# Side-chain swaps in a minibinder against a Chloroflexota protein

A loop tyrosine, offering both an aromatic ring and hydrogen-bonding groups, is the most distinctive residue of this site. Nearby strands present a methionine, an aspartate and a glutamine. The target is a gamma-butyrobetaine hydroxylase-like N-terminal domain-containing protein from Chloroflexota, possibly just one domain of it.

Target sequence: MEQVILPDAINLEDDAVAILWEDAHRSPFPHRYLRLACPCANCVDEMSGKRTLDPDTVPREVKALDQMAVGKYGVQFLWSDAHYTGIYTYKVLRAACPCIICGEARASAKNSNGGSGSESGGG

Starting binder, 64 residues: QPPNFPLKNILRFWRIWKRIFETTDLSAHEIAAATRKEARRKYDVSEAEIDEFLRPFIRIHGPA

A model of the two together, with the target as the first chain:
Amino acid sequence: MEQVILPDAINLEDDAVAILWEDAHRSPFPHRYLRLACPCANCVDEMSGKRTLDPDTVPREVKALDQMAVGKYGVQFLWSDAHYTGIYTYKVLRAACPCIICGEARASAKNSNGGSGSESGGG
Amino acid sequence: QPPNFPLKNILRFWRIWKRIFETTDLSAHEIAAATRKEARRKYDVSEAEIDEFLRPFIRIHGPA
Repeated sequence: MEQVILPDAINLEDDAVAILWEDAHRSPFPHRYLRLACPCANCVDEMSGKRTLDPDTVPREVKALDQMAVGKYGVQFLWSDAHYTGIYTYKVLRAACPCIICGEARASAKNSNGGSGSESGGG
Repeated sequence: QPPNFPLKNILRFWRIWKRIFETTDLSAHEIAAATRKEARRKYDVSEAEIDEFLRPFIRIHGPA
């Protein structure tokens, strides 16, 4: 029963893959950030879930050159380093939003889930 | 790991695949066959280049 927030637009801008979501949130994914997060079988071992992509093989200037919607659940990119095999689900993309608000929300959830972090004041 | 053939040919194959994928209800194997036929007709490209491009596409978009 999980709702998946859908993109209204995916724009390939010079500095970022920008996704405007249907709830009006905007995710500015830096190109290399997103390329390094590629979920395909060449970049992630499906059995272990561990990332196998060597970041040193991805150029600093890598850019998404084109995109293709896959079903109603994801998007596939053509990258300037000739990589094209990853389907990024919208659920994963929204969870990985790099904006400050989402980054702080993830950090907050990690501290709650991680348990007994030290708190000032004798937490 | 970069592929063994130029990015321009990947762009060509990708654009053909994308157009067919977005405008038809064909299966991945059918799109692959159509992509091969159009790429061979339009461009001076080898079967090896086309096969290397298409193999992971069939796996990604193929039937379960």

Binder helix 1 lies across the target's Asp66, Met68 and Leu78 and reaches that tyrosine, Tyr84. Helix 3 meets the target's Val70, Gln76 and the loop from Tyr84 to Ile87. All structures and binding effects here are model predictions, so experiments could tell a different story. Each mutant is built on and compared with the reference, meaning the best design so far.

## Ile10Glu + Phe53Ser + Phe57Arg

Ile10Glu + Phe53Ser + Phe57Arg is predicted to bind far more weakly than the start, which remains the reference. The original hydrophobic side chains all rest against target Tyr84. Glu10 and Arg57 still reach it, while Ser53 keeps only a backbone hydrogen bond. Surrounding the ring with polar groups probably buries it less well, though no single swap can be blamed.

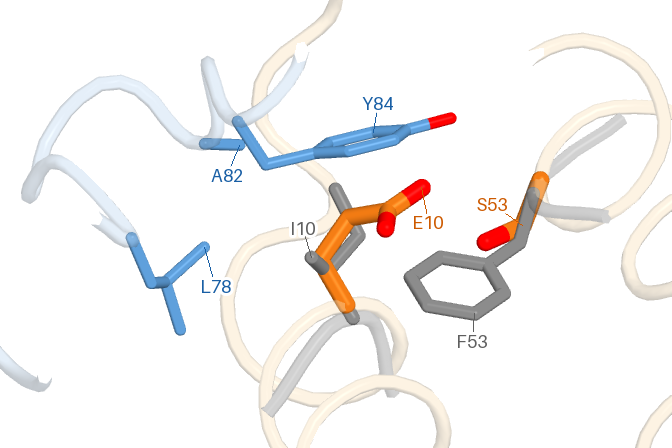
Ile10Glu and Phe53Ser, with old side chains in gray, new ones in orange, and target Leu78, Ala82 and Tyr84 in blue. These views use one predicted model apiece and draw its polar contacts as dashes; the text goes by what most predictions agree on, which may be fewer bonds.

## Gln1His + Glu22Met + Arg59Tyr

Predicted affinity is essentially unchanged by Gln1His + Glu22Met + Arg59Tyr, and the swaps are dropped. Met22 in helix 1 settles against target Met68, which the glutamate only grazes. Binder position 1 has no lasting contact either way, and position 59 just brushes target Glu46. Added contact at the rim need not bring a net gain.

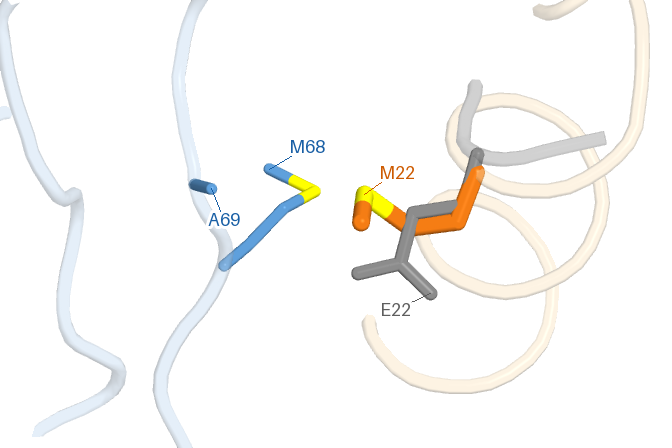
Glu22Met beside target Met68 and Ala69.

## Trp14Leu

Trp14Leu is expected to reduce affinity sharply. From helix 1, the tryptophan hydrogen-bonds to target Asp66 and spreads over Gln67, Met68, Gln76, Phe77, Leu78 and Tyr84. With leucine, the binder cannot be placed reliably on the target. Hydrophobicity alone seems insufficient, since leucine lacks both the broad ring and its NH donor.

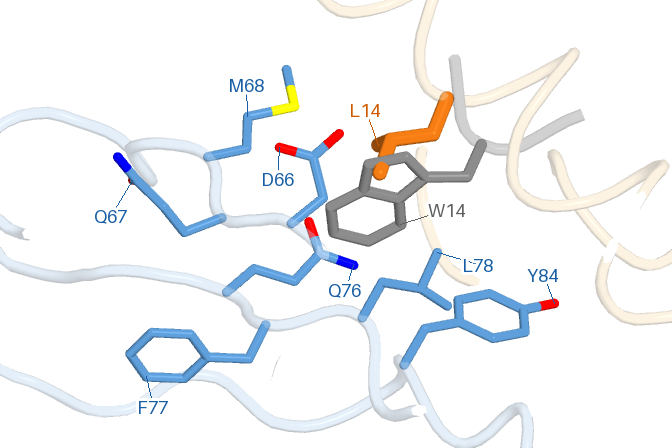
Trp14Leu among target Asp66, Met68, Gln76, Leu78 and Tyr84.

## Gln1Ser + Lys18Glu + Phe21Ile

Together, Gln1Ser + Lys18Glu + Phe21Ile are predicted to diminish binding. Binder Lys18 forms a salt bridge with target Asp66 and a hydrogen bond to the Gln67 backbone. Glutamate loses these and puts a negative charge near the aspartate. Repulsion is a plausible cause, but Ile21 also loosens the contact with target Met68. Ser1 merely skims target Asn42.

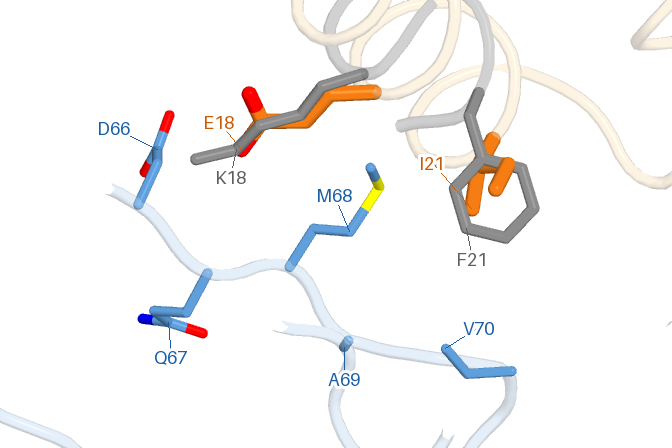
Lys18Glu and Phe21Ile along the target strand from Asp66 to Val70.

## Phe21Leu + Phe57Ile + Ile60Leu

Phe21Leu + Phe57Ile + Ile60Leu is predicted to bind more tightly and becomes the reference. Position 57 shifts from target Tyr84 to Met68, Leu21 only grazes Met68 where phenylalanine rests on it, and Leu60 stays against Thr85 and Ile87. Elsewhere, binder Glu52 gains a backbone hydrogen bond to Tyr84, and binder His61 reaches Met68. Helix 3 may be seating better, although the swaps cannot be credited separately.

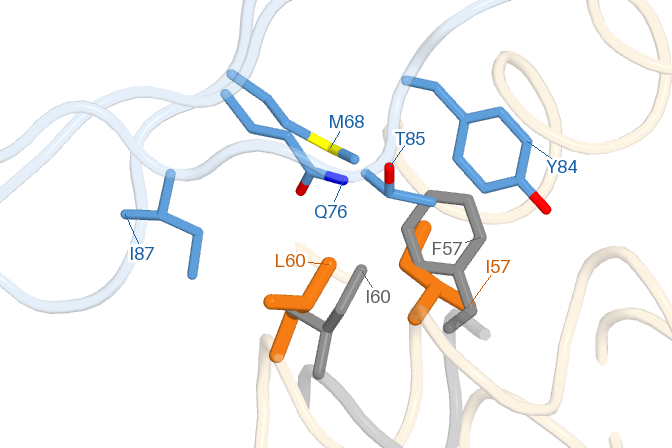
Ile60Leu and Phe57Ile with target Met68, Gln76, Tyr84, Thr85 and Ile87.

## Trp14Asp

With Trp14Asp, the binder is predicted to bind much more weakly. The tryptophan's contacts across the target strands give way to an uncertain binding arrangement. Aspartate is probably too short to cover target Met68 and Leu78, and it would bring a like charge toward Asp66.

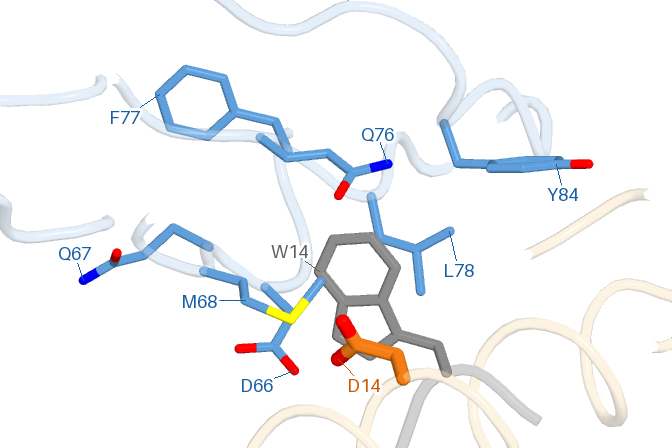
Trp14Asp facing target Asp66, Met68, Gln76, Leu78 and Tyr84.

## Trp14His

Trp14His is expected to reduce affinity, though less drastically than leucine or aspartate. Histidine keeps the hydrogen bond to target Asp66, adds another to Gln76 and still touches Met68 and Leu78, but it loses Gln67, Phe77 and Tyr84. A ring with an NH donor apparently does part of the job, while the rest takes tryptophan's size.

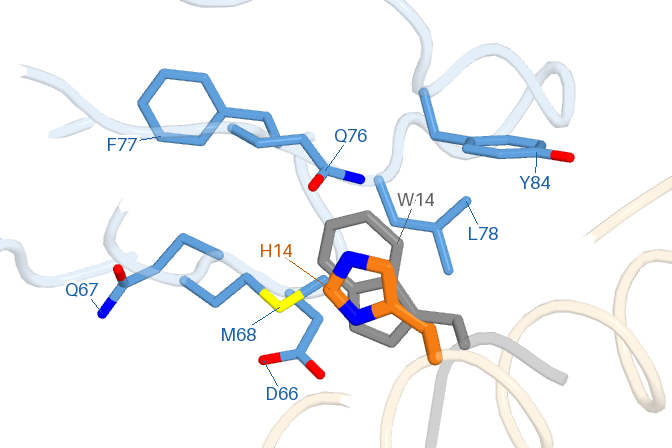
Trp14His with target Asp66, Gln67, Met68, Gln76, Phe77, Leu78 and Tyr84.

## Phe5Ile + Ile10Tyr + Pro56Gly

Phe5Ile + Ile10Tyr + Pro56Gly is predicted to diminish binding greatly. Position 5 has no stable target contact in either form, and Tyr10 meets target Ala82 and Tyr84 as isoleucine does. The visible loss is in helix 3, where Pro56 sits against target Tyr84 and Thr85 but glycine hardly reaches Tyr84. Lost packing and a more flexible backbone could explain the drop, though the other swaps may contribute.

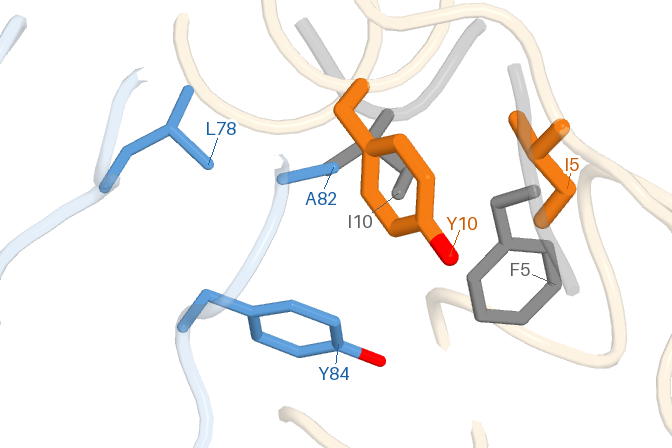
Ile10Tyr and Phe5Ile, shown with target Leu78, Ala82 and Tyr84.

## Leu60Ile

Leu60Ile, a return to the starting residue, is expected to enhance affinity. Isoleucine keeps leucine's contacts with target Thr85 and Ile87 and now adds Val70 and Gln76. The side chains are isomers, so branching nearer the backbone presumably fits this spot better. The new reference carries just Phe21Leu + Phe57Ile relative to the start.

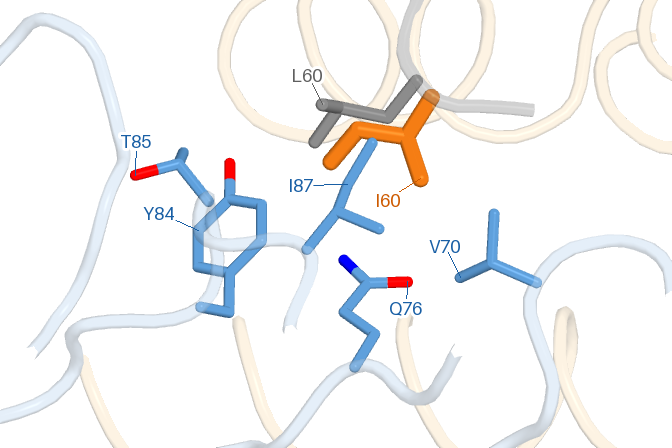
Leu60Ile amid target Val70, Gln76, Tyr84, Thr85 and Ile87.

## Ile10Phe + Trp14Phe + Lys18Phe

The mutant Ile10Phe + Trp14Phe + Lys18Phe is predicted to bind far more weakly. No dependable complex emerges, so the new contacts are unknown. Phenylalanine can supply neither the hydrogen bond that binder Trp14 gives target Asp66 nor the salt bridge from binder Lys18, which likely leaves that acid without partners.

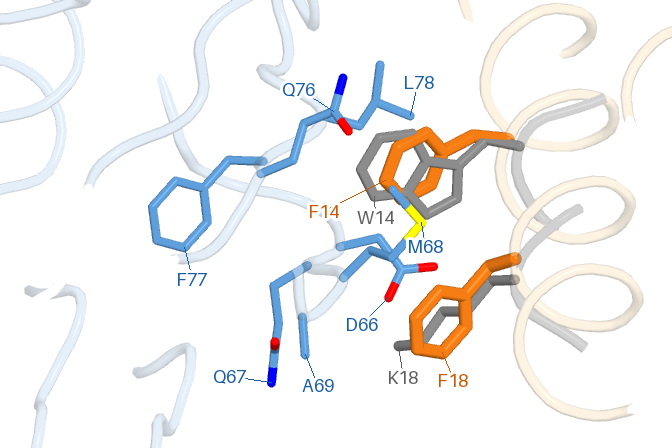
Trp14Phe and Lys18Phe opposite target Asp66, Gln67, Met68, Gln76 and Leu78.

## Leu7Tyr

Leu7Tyr is predicted to diminish binding. Early in helix 1, leucine nestles among target Leu65, Ser80 and Ala82, whereas tyrosine retains only Ala82. The longer, rigid ring seems to fit this patch poorly, touching less of it despite being larger.

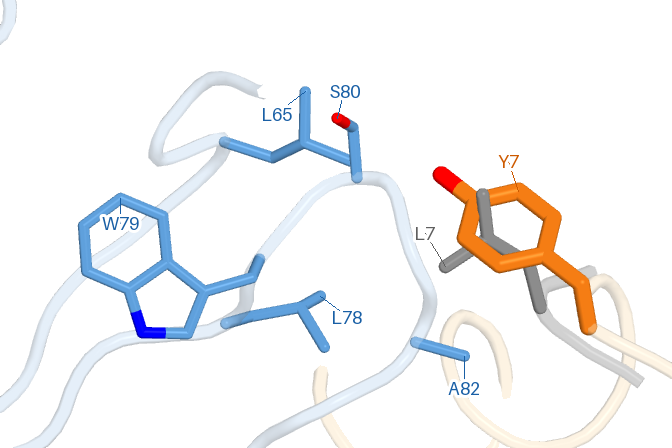
Leu7Tyr near target Leu65, Leu78, Trp79, Ser80 and Ala82.

## His61Met

Swapping in His61Met is expected to reduce affinity substantially. The helix 3 histidine lies against target Met68 and Val70 and hydrogen-bonds to Gln76. Methionine makes no persistent contact, and neighboring binder Ile60 loses Val70 and Gln76, although binder Ile57 picks up Tyr84. The polar ring may anchor this end of the helix.

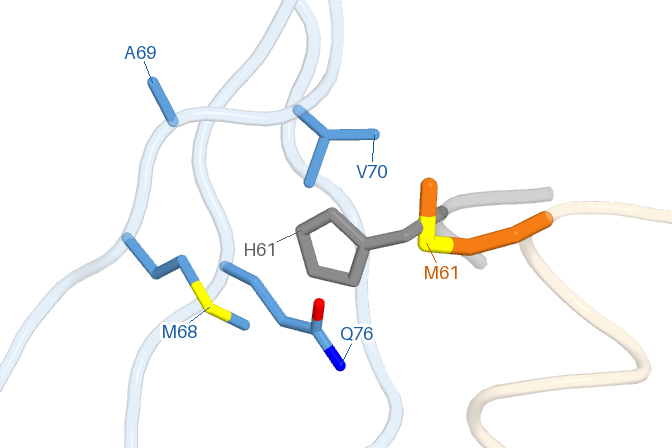
His61Met next to target Met68, Ala69, Val70 and Gln76.

## Ile60Val

Ile60Val is predicted to bind much more weakly. Valine, only a carbon smaller, still meets target Val70, Gln76 and Ile87 but no longer reaches Thr85. Taken with the leucine result, this suggests that both length and branching matter, though so modest a contact change hardly explains the size of the drop.

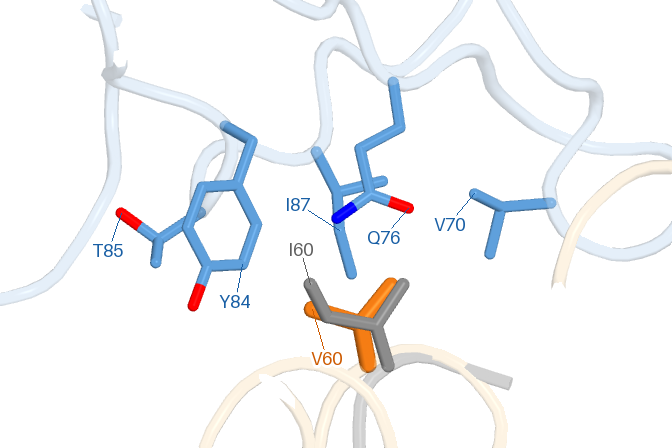
Ile60Val with target Val70, Gln76, Tyr84, Thr85 and Ile87.

## Leu7Met + Glu52Ser + Phe53Tyr

Leu7Met + Glu52Ser + Phe53Tyr is expected to reduce affinity. Met7 keeps target Ala82 but trades Leu65 and Ser80 for Leu78. Binder positions 52 and 53 retain their backbone hydrogen bonds to target Tyr84, and Tyr53 leans on it as phenylalanine does. That points tentatively to position 7, although the methionine is not tested alone.

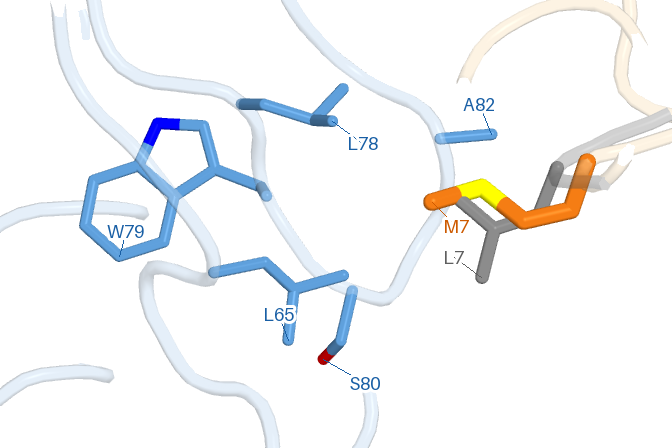
Leu7Met beside target Leu65, Leu78, Trp79, Ser80 and Ala82.

## Trp17Met

Trp17Met is predicted to diminish binding severely. Either helix 1 side chain touches target Met68, so the local contacts do not explain the result. Further away, binder Glu52 loses its backbone hydrogen bond to target Tyr84, while binder Ile57 gains contact with that tyrosine. Perhaps the bulky indole helps hold the helices in position.

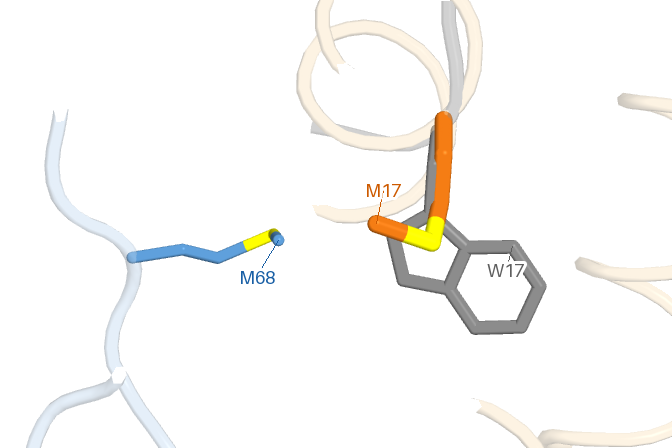
Trp17Met against target Met68.

## Lys18Ala

With Lys18Ala, the design is predicted to bind far more weakly. Alanine gives up the salt bridge to target Asp66 and the hydrogen bond to the Gln67 backbone, and it scarcely reaches Met68. This single swap isolates the lysine's importance, which probably comes from both its charged tip and its long aliphatic stem.

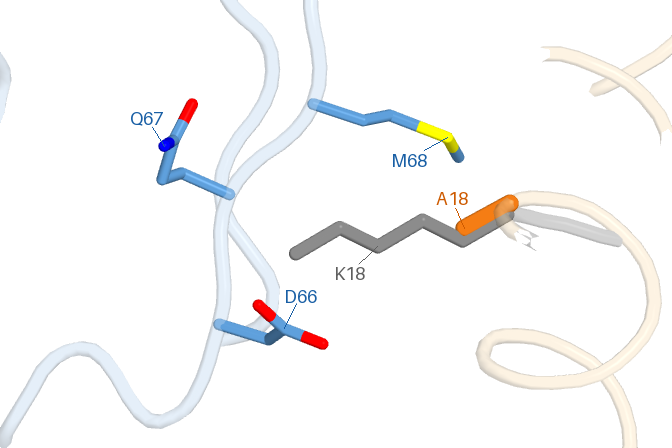
Lys18Ala across from target Asp66, Gln67 and Met68.

## Ile10Arg + Lys18Arg + Glu52Trp

Ile10Arg + Lys18Arg + Glu52Trp is expected to reduce affinity. Arg18 preserves the salt bridge to target Asp66 but misses the Gln67 backbone. Arg10 stays on target Tyr84 and adds a hydrogen bond to the Ala82 backbone, while Trp52 keeps its backbone bond to Tyr84. Positive charge alone may not replace lysine's geometry, but the accompanying swaps leave that open.

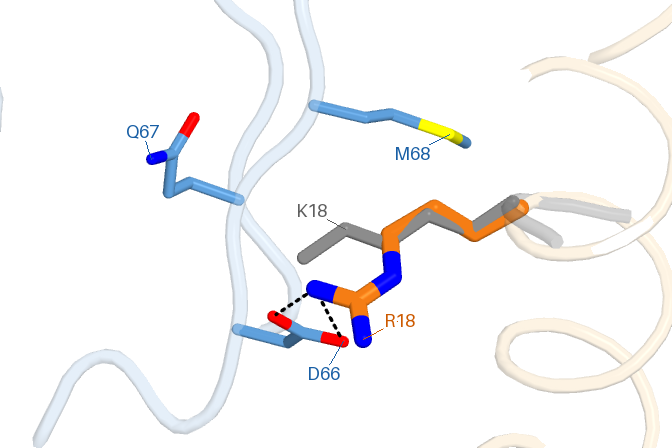
Lys18Arg with target Asp66, Gln67 and Met68.

## Ile57Gln

Ile57Gln is predicted to boost binding and is carried into the reference. Where isoleucine touches target Met68, glutamine hydrogen-bonds to Gln76 and lies against Tyr84. A neutral amide seems well suited here, because it can pair with the target's own amide while the side chain still helps cover the tyrosine.

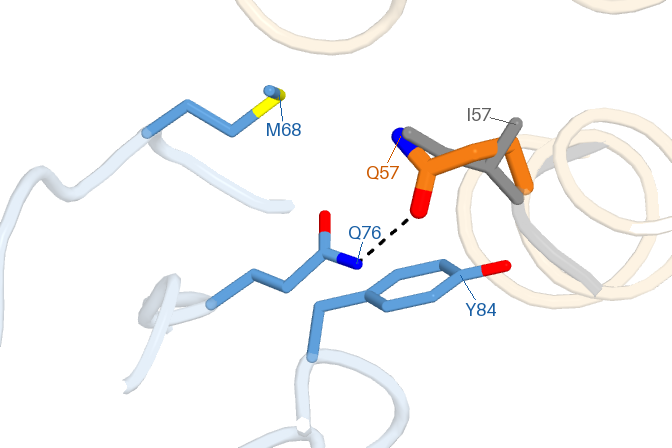
Ile57Gln among target Met68, Gln76 and Tyr84.

## The resulting design and what the target wants

The best design of the series differs from the start by Phe21Leu + Phe57Gln. It is predicted to bind much more tightly than the start, and its interface is modelled with confidence.

Final binder sequence: QPPNFPLKNILRFWRIWKRILETTDLSAHEIAAATRKEARRKYDVSEAEIDEFLRPQIRIHGPA

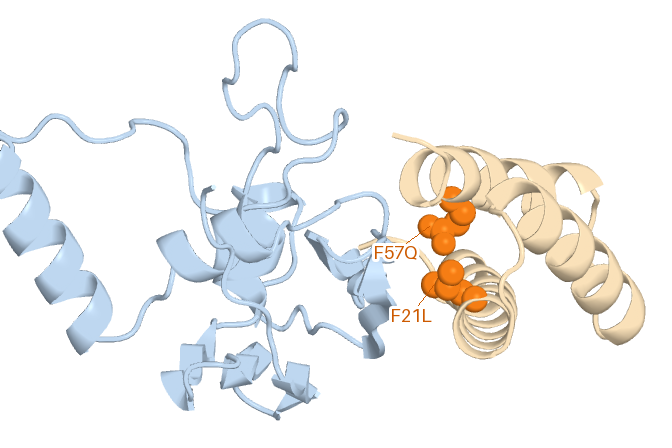
The whole final complex, with the target in pale blue, the binder in pale orange and the side chains that differ from the start as orange spheres.

On binder helix 1, the predictions favor tryptophan at 14 to span the strands and lysine at 18 to join it in engaging target Asp66. They also favor bulky Trp17 against target Met68 and a compact leucine at 7 by target Leu65 and Ser80. Binder Leu21 rests on Met68 in the final model, but its own contribution is never isolated.

On helix 3, they favor isoleucine at 60, flanked by glutamine at 57 and histidine at 61 as hydrogen-bond partners for target Gln76. Hydrophobic cover for target Tyr84 from binder Ile10, Phe53 and Pro56 also looks worth keeping, although that evidence comes only from combined swaps.

The predictions argue against shrinking binder positions 14, 17, 18 or 60, placing an acid near target Asp66, or replacing the hydrogen-bonding partners of Asp66 and Gln76 with purely hydrophobic side chains. They favor a closely fitted hydrophobic surface in which those polar target residues still have polar partners.